The target is a late competence development ComFB family protein from Cyanobacteriota.

Target sequence: MDLYLNALESLVAQEVERQLQNLPPALVAYINSAQAIAYALNRLPPLYATSEEGWNKQQQKAKTQLAQQIESAVKSGLNAVLQNPLKPSTPLQLPPQTAEKYDRQILVNCPQYASVQLWP

Starting minibinder: SSSDADEKEYKEAIEILKEILKEVKEGKIAKSSASAKKALEKALKIVENSNSPEDVRYVIANIIALLLA

Predicted starting complex, target first:
């Protein structure tokens, strides 16, 4: 399966780190960053790409045109996560056969996923 | 068991809140204020008097939200 990626994923993750950078590290561990990232991505325009050239173009568009929207969406996502700390959830798991194939293809073919651990 | 995990969570939360309060009193947290100090003191009292891991999670979440504001 050819790759298709939302170019905002890395930028949203970086903004979450930036907004948390002055928080004492012991408190950062209490924040579910994946939930904040997903919340923010769902409130931003989708910027999917299927090529290296398209991905770079969408990254530049996001950095120049969406910086304030990304900041606001991340702030809203962190607030939403903090207002619902008791909601139980089961983390996502890929099906074993699909997860193995998807992981190998993503990690080999996409440098941005080299820093992301998809499973333990 | 789950009761042991909850007891550990309580003890860890108390120690975290005490350390953060000490850092606020010493002026080591850049965005702390008098209202943050009061909120931390109240949060510590709530956690020390609570038997509920839900209360601990709410207290920690409220302190994080205050420090991010």
């Amino acid at each position: 399966m050819d790759l298709y990626l939302n170019a905002l994923e890395s930028l949203v993750a970086q903004e979450v780190e930036r907004q948390l950078q002055n928080l004492p590290p012991a408190l950062v561990a209490y924040i579910n960053s994946a939930q904040a990232i997903a919340y923010a991505l769902n409130r931003l325009p989708p910027l999917y790409a299927t090529s290296e050239e398209g991905w770079n173009k969408q990254q530049q568009k996001a950095k120049t045109q969406l910086a304030q929207q990304i900041e606001s969406a991340v702030k809203s996502g962190l607030n939403a996560v903090l207002q619902n700390p008791l909601k139980p959830s089961t983390p996502l798991q890929l099906p074993p056969q699909t997860a193995e194939k998807y992981d190998r293809q993503i990690l080999v073919n996409c440098p941005q996923y080299a820093s992301v651990q998809l499973w333990p | 068991s789950s009761s042991d995990a909850d007891e550990k969570e309580y003890k860890e939360a108390i120690e975290i809140l005490k350390e953060i309060l000490k850092e606020v009193k010493e002026g080591k947290i850049a965005k702390s204020s008098a209202s943050a100090k009061k909120a931390l003191e109240k949060a510590l009292k709530i956690v020390e008097n609570s038997n509920s891991p839900e209360d601990v999670r709410y207290v920690i979440a409220n302190i994080i939200a205050l420090l991010l504001a």

Nothing was measured in the laboratory: every structure and every effect described here was computed.

## Mutant 1: I20V, A61M, L67I

In the starting design, the first reference, binder I20 touched target L27, binder A61 touched target L82 and P85, and binder L67 touched target L23. Under I20V, A61M and L67I, predicted affinity held about steady, and the reference stayed. On the target, V20 reached P24 and L27, M61 traded L82 for Y30, and I67 kept L23. These hydrophobic swaps may have been individually harmless or may have offset one another.

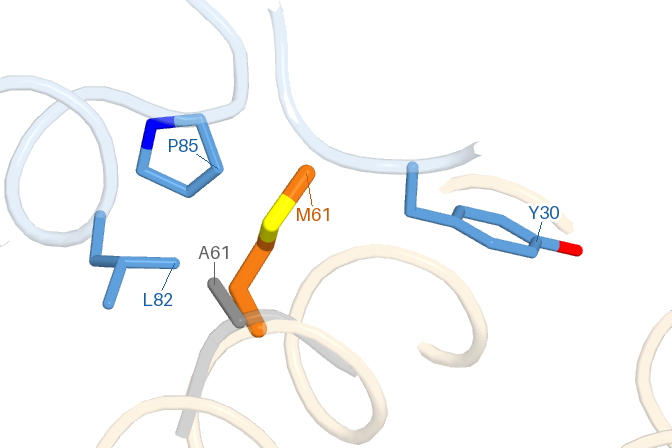
Binder A61M beside target Y30, L82 and P85, with the old side chain gray, the new one orange and target residues blue. These views use one predicted model apiece and draw its polar contacts as dashes; a bond that most other predictions lack is treated as absent in the text.

## Mutant 2: E54D

Binder E54, in helix 3, lay against target L86. E54D left the binder about as potent as the reference in the prediction, and was not kept. The shorter D54 gave up L86 and formed a salt bridge with target K87, apparently an even exchange.

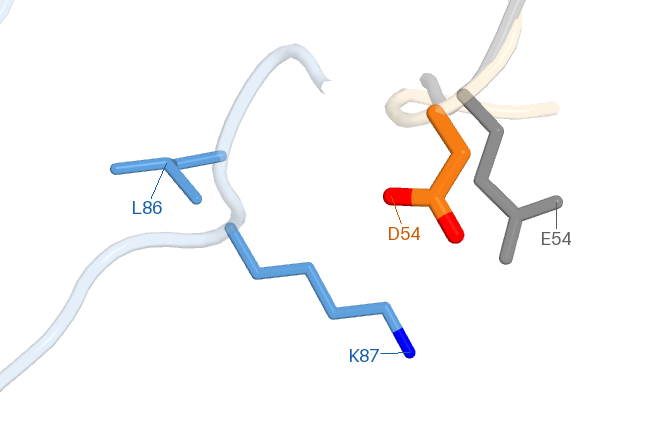
Binder E54D with target L86 and K87.

## Mutant 3: I16F

Binder I16, in helix 1, rested on target A26 and Y30. The I16F mutant showed diminished predicted binding and was dropped. It could not be placed reliably on the target; perhaps the rigid aromatic ring was too bulky here.

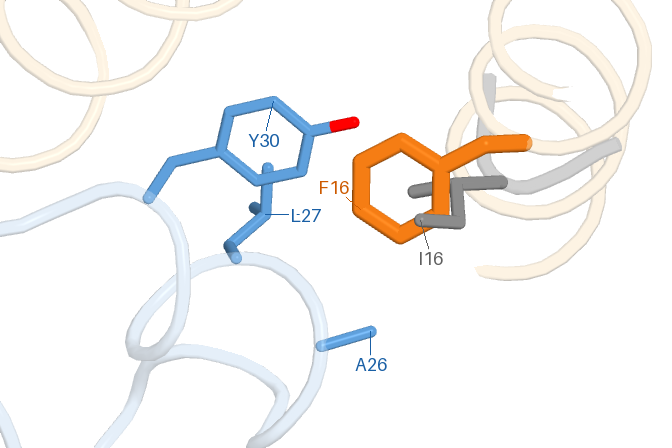
Binder I16F with target A26, L27 and Y30.

## Mutant 4: I60M

Binder I60, in helix 3, touched target Y30. Under I60M, computed affinity went up, and this mutant became the reference. M60 had the same partner, so the gain may reflect fit: methionine is unbranched and flexible, and its sulfur interacts well with aromatic rings.

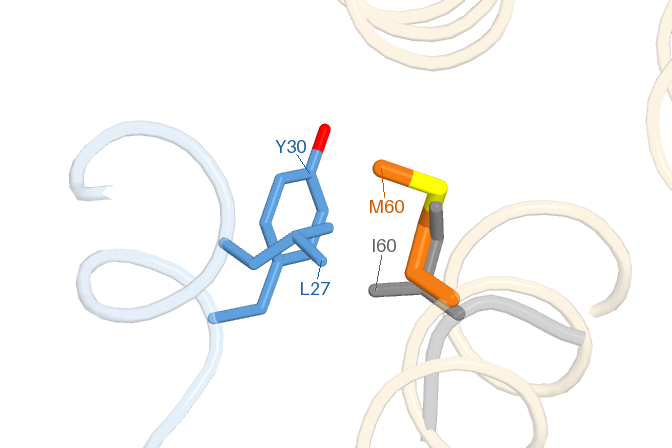
Binder I60M with target L27 and Y30.

## Mutant 5: I20V

Binder I20, in helix 1, now contacted target P24 and L27. I20V alone was predicted to render the binder less potent than the reference, which stayed. V20 kept both partners, while binder I16 gained target L27, and target L23 passed from binder I64 to binder L68. Losing a methyl group may have loosened the packing in this background, although mutant 1 had carried the substitution without a net cost.

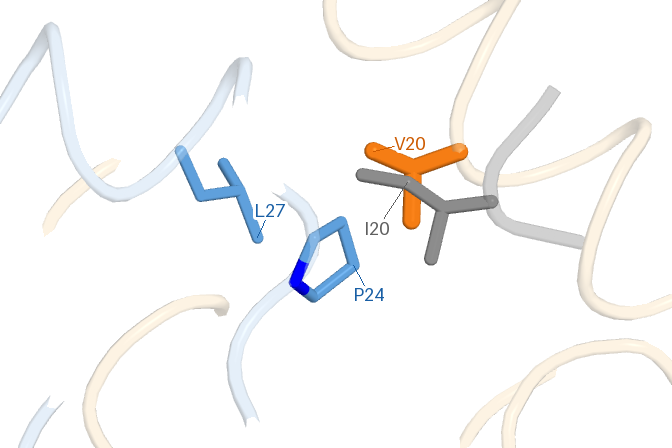
Binder I20V with target P24 and L27.

## Mutant 6: E54Q, R57K, I64M

In helix 3, binder E54 touched target L86, binder R57 grazed target P85 and L86, and binder I64 sat among target L23, L27, I31 and L82. With E54Q, R57K and I64M, predicted binding was greatly diminished, and the mutant was discarded. No dependable complex emerged. Reshaping the well-surrounded I64 was a plausible cause, but the substitutions were not separated.

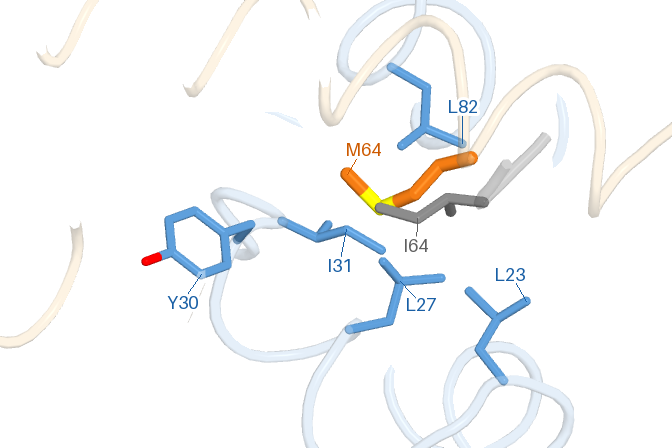
Binder I64M with target L23, L27, Y30, I31 and L82.

## Mutant 7: I16T, I20V, S32D

Binder I16 touched target A26, binder I20 touched target P24 and L27, and the binder's loop residue S32 had no consistent partner. Under I16T, I20V and S32D, modelled affinity fell sharply, so the reference stayed. The binding mode became uncertain. Two side chains had shrunk and a charge had been added, and this mutant alone could not show which mattered.

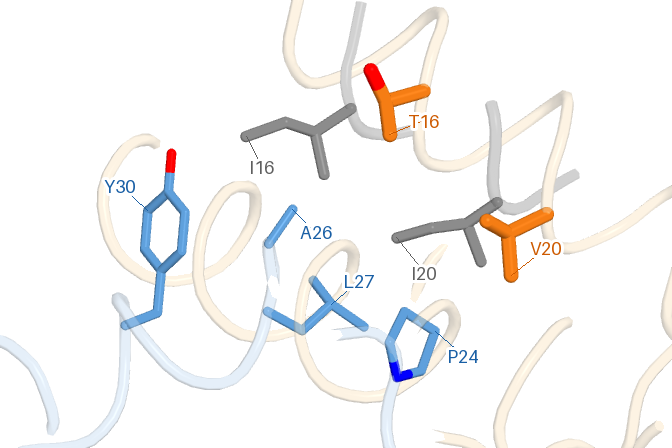
Binder I16T and I20V, overlaid on the reference pose, with target P24, A26, L27 and Y30.

## Mutant 8: I20W, E54Y, I63V

Binder I20 met target P24 and L27, binder E54 met target L86, and binder I63 only brushed target L27. I20W, E54Y and I63V were predicted to make the binder far less potent than the reference, and none was kept. No reliable pose was found. Tryptophan may have crowded the space that isoleucine had filled, though the other substitutions could have contributed.

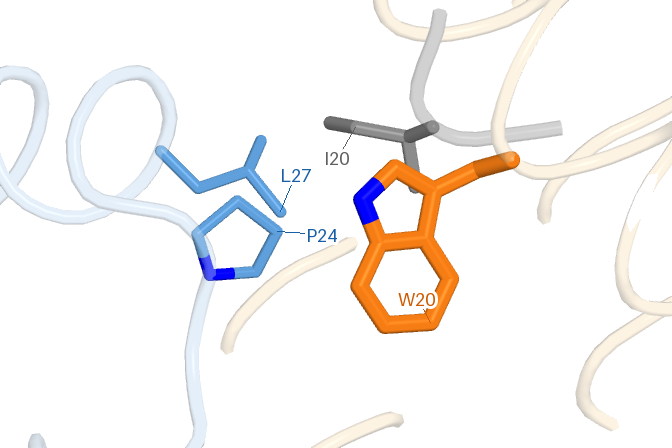
Binder I20W with target P24 and L27.

## Mutant 9: A13M, E23F, R57Y

Three binder residues had only glancing contacts: A13 with target Y30, E23 with target P24, and R57 with target P85 and L86. The mutant combining A13M, E23F and R57Y had much weaker predicted binding and was set aside. Its position on the target was unresolved. The added hydrophobic bulk may not have fitted, or removing two charges may have disturbed the binder's helices.

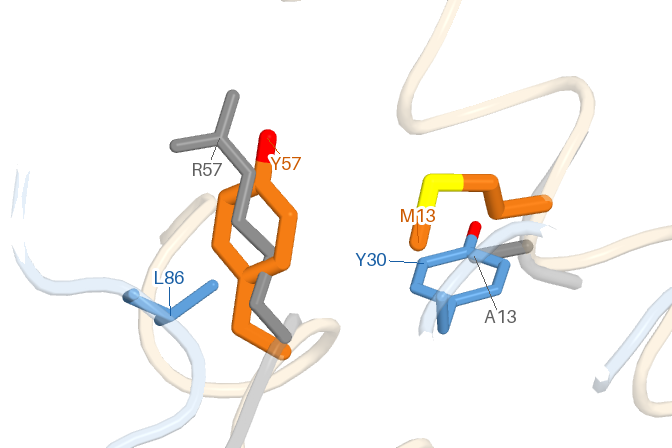
Binder R57Y and A13M, overlaid on the reference pose, with target Y30 and L86.

## Mutant 10: L67I

Binder L67, near the end of helix 3, leaned on target L23. Under L67I, predicted affinity dropped steeply, and leucine was retained. No trustworthy pose remained. Isoleucine branches closer to the backbone and suits helices less well, but mutant 1 had tolerated it, so any such penalty seemed to depend on the surrounding residues.

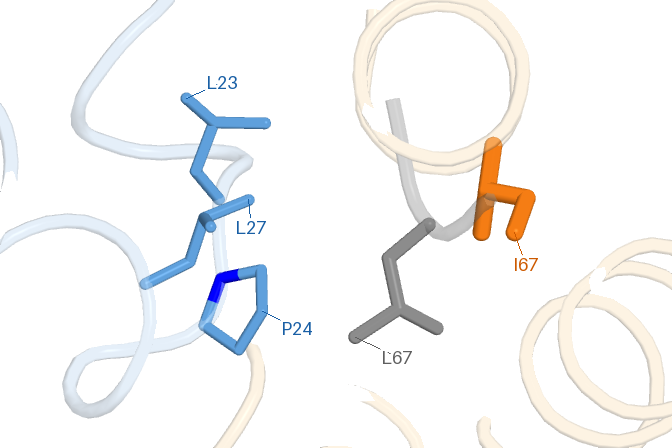
Binder L67I with target L23, P24 and L27.

## Mutant 11: Y58V, A61F, I64T

Binder Y58 skimmed target P85 and L86, binder A61 touched target P85, and binder I64 contacted target L23, L27, I31 and L82. Y58V, A61F and I64T left the binder far less potent than the reference in the prediction, and were rejected. The complex could not be modelled with confidence. Threonine's hydroxyl probably suited the hydrophobic cluster poorly, although the ring at 61 or the loss of Y58 could also have been responsible.

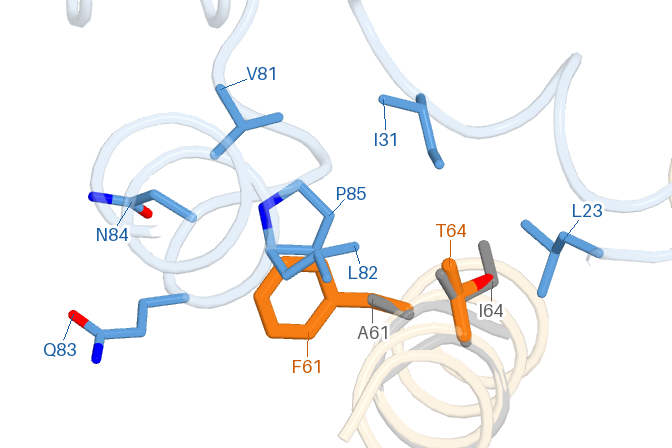
Binder I64T and A61F, overlaid on the reference pose, with target residues including L23, I31, L82 and P85.

## Mutant 12: I20V, E23M, A30P

Binder I20 touched target P24 and L27, binder E23 grazed target P24, and the binder's loop residue A30 had no regular contact. With I20V, E23M and A30P, predicted binding was enhanced, and this mutant became the reference.

On the target, V20 kept L27, M23 settled against P24, and P30 reached N22. As in mutant 5, binder I16 gained target L27, and target L23 passed from binder I64 to binder L68. Since I20V alone had been unfavorable, the gain probably came from methionine covering target P24, proline stiffening the loop, or the combination.

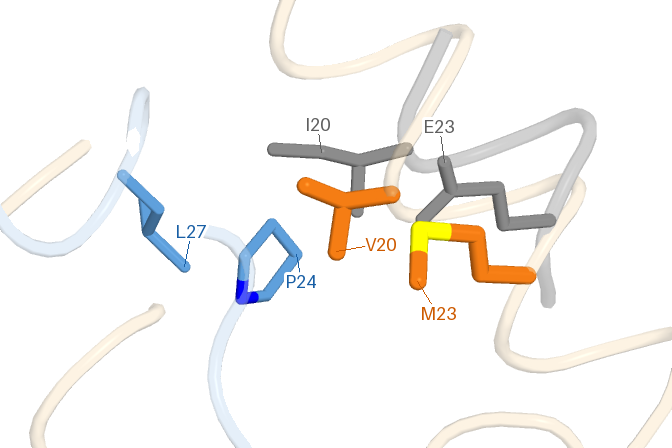
Binder I20V and E23M with target P24 and L27.

## Mutant 13: I64A

Binder I64 now lay against target L27, I31 and L82. Under I64A, computed affinity went down, and the reference stayed. A64 reached only target I31. Binder R57 picked up target Y30 and binder I63 picked up target L27, but these contacts apparently could not replace the hydrophobic bulk lost at 64.

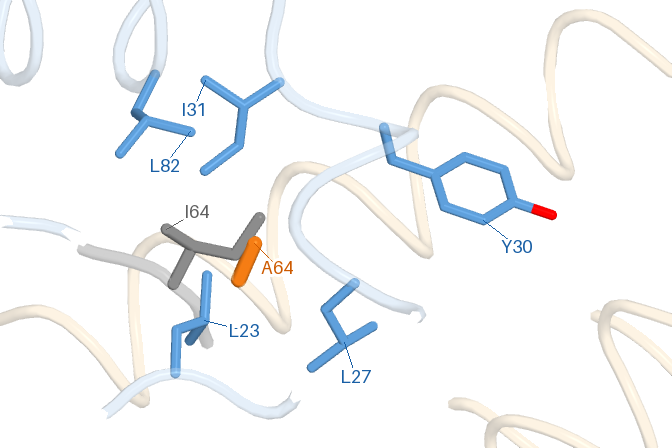
Binder I64A with target L23, L27, Y30, I31 and L82.

## Mutant 14: I16V, A61E, L68Q

Binder I16 contacted target A26 and L27, binder A61 contacted target L82 and P85, and binder L68 contacted target L20 and L23. I16V, A61E and L68Q were predicted to render the binder far less potent than the reference, and were not adopted. No convincing pose was obtained. Glutamate and glutamine would give up water against these nonpolar partners with little in return, a likely though unisolated cause.

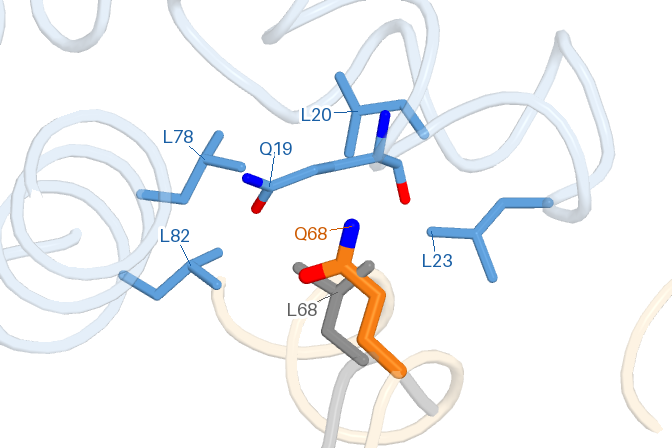
Binder L68Q, overlaid on the reference pose, with target Q19, L20, L23, L78 and L82.

## Mutant 15: I16T, K22E, A65L

Binder I16 touched target A26 and L27, binder K22 had no lasting partner, and binder A65 touched target L82. The mutant carrying I16T, K22E and A65L showed enhanced predicted binding and became the reference. T16 kept both contacts and E22 still had none, while L65 spanned target N79, L82 and Q83. Leucine's longer reach along this target helix was the most visible explanation, although it was never tested alone.

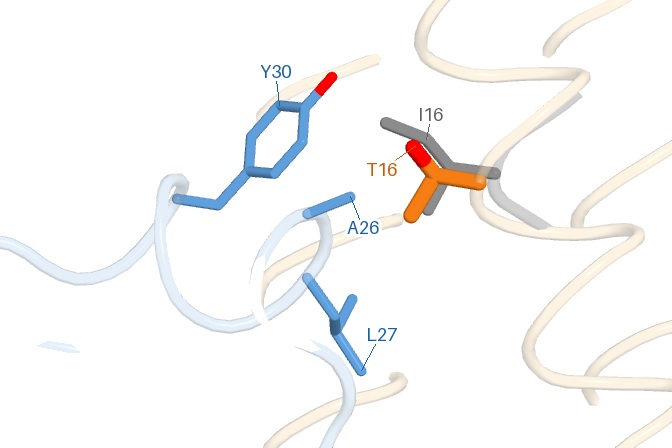
Binder I16T with target A26, L27 and Y30.

## Mutant 16: S32D

Binder S32, in the loop, made no persistent contact with the target. Under S32D, predicted affinity fell sharply, and serine was kept. D32 also lacked a partner, but the pose shifted: binder T16 lost target A26 and L27, binder V20 lost target P24, and binder M60 gained target L27. Aspartate may have acted indirectly by altering the loop that positions helix 1. It may also have contributed to the loss in mutant 7.

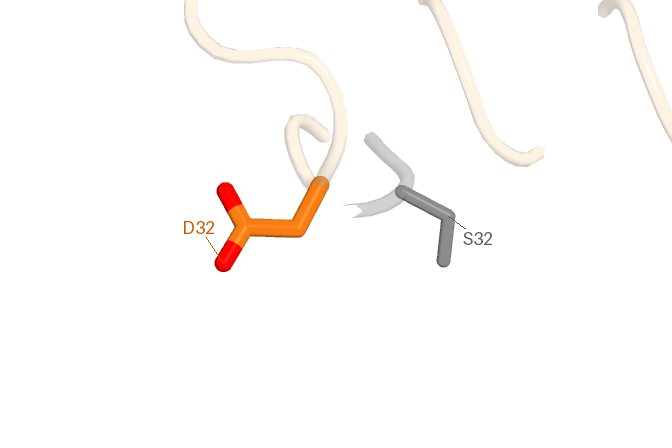
Binder S32D, with no target residue near enough to be drawn.

## The final design

Mutant 15 was the best overall, carrying I16T, I20V, K22E, E23M, A30P, I60M and A65L. Its predicted binding was far better than the starting design's, and its interface was modelled with confidence.

Final sequence: SSSDADEKEYKEAIETLKEVLEMVKEGKIPKSSASAKKALEKALKIVENSNSPEDVRYVMANIILLLLA

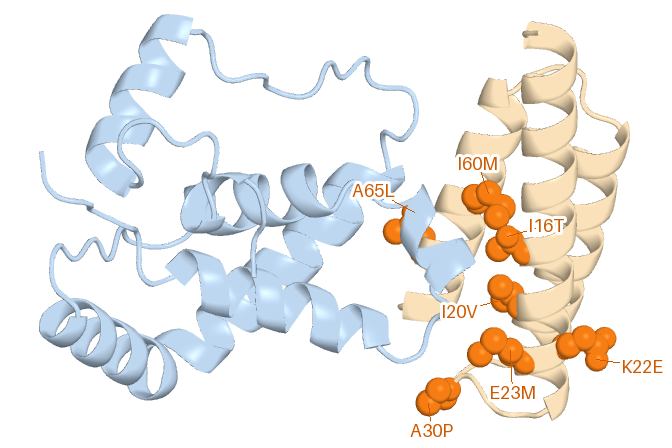
The final complex, with the target pale blue, the binder pale orange and side chains that differ from the start as orange spheres.

The predictions favored a largely hydrophobic face on binder helix 3: flexible M60 against target Y30, I64 filling the space among target L27, I31 and L82, and leucines at 65, 67 and 68 covering target L20, L23, N79, L82 and Q83. Small binder A61 sufficed beside target L82 and P85, while binder E54, R57 and Y58 bordered target P85 and L86.

On helix 1, the predictions favored modest side chains at 16 and 20 against target P24, A26 and L27, accompanied by binder M23 on target P24 and the loop's P30 on target N22. These were accepted only in combinations.

The clearest things to avoid, each unfavorable in prediction on its own, were phenylalanine at binder position 16, alanine at 64, aspartate at 32 and, depending on background, isoleucine at 67 or valine at 20. Polar residues at 61, 64 or 68 and aromatic rings at 20, 23, 54, 57 or 61 appeared only in mutants with much weaker predicted binding, but their individual effects remained unknown.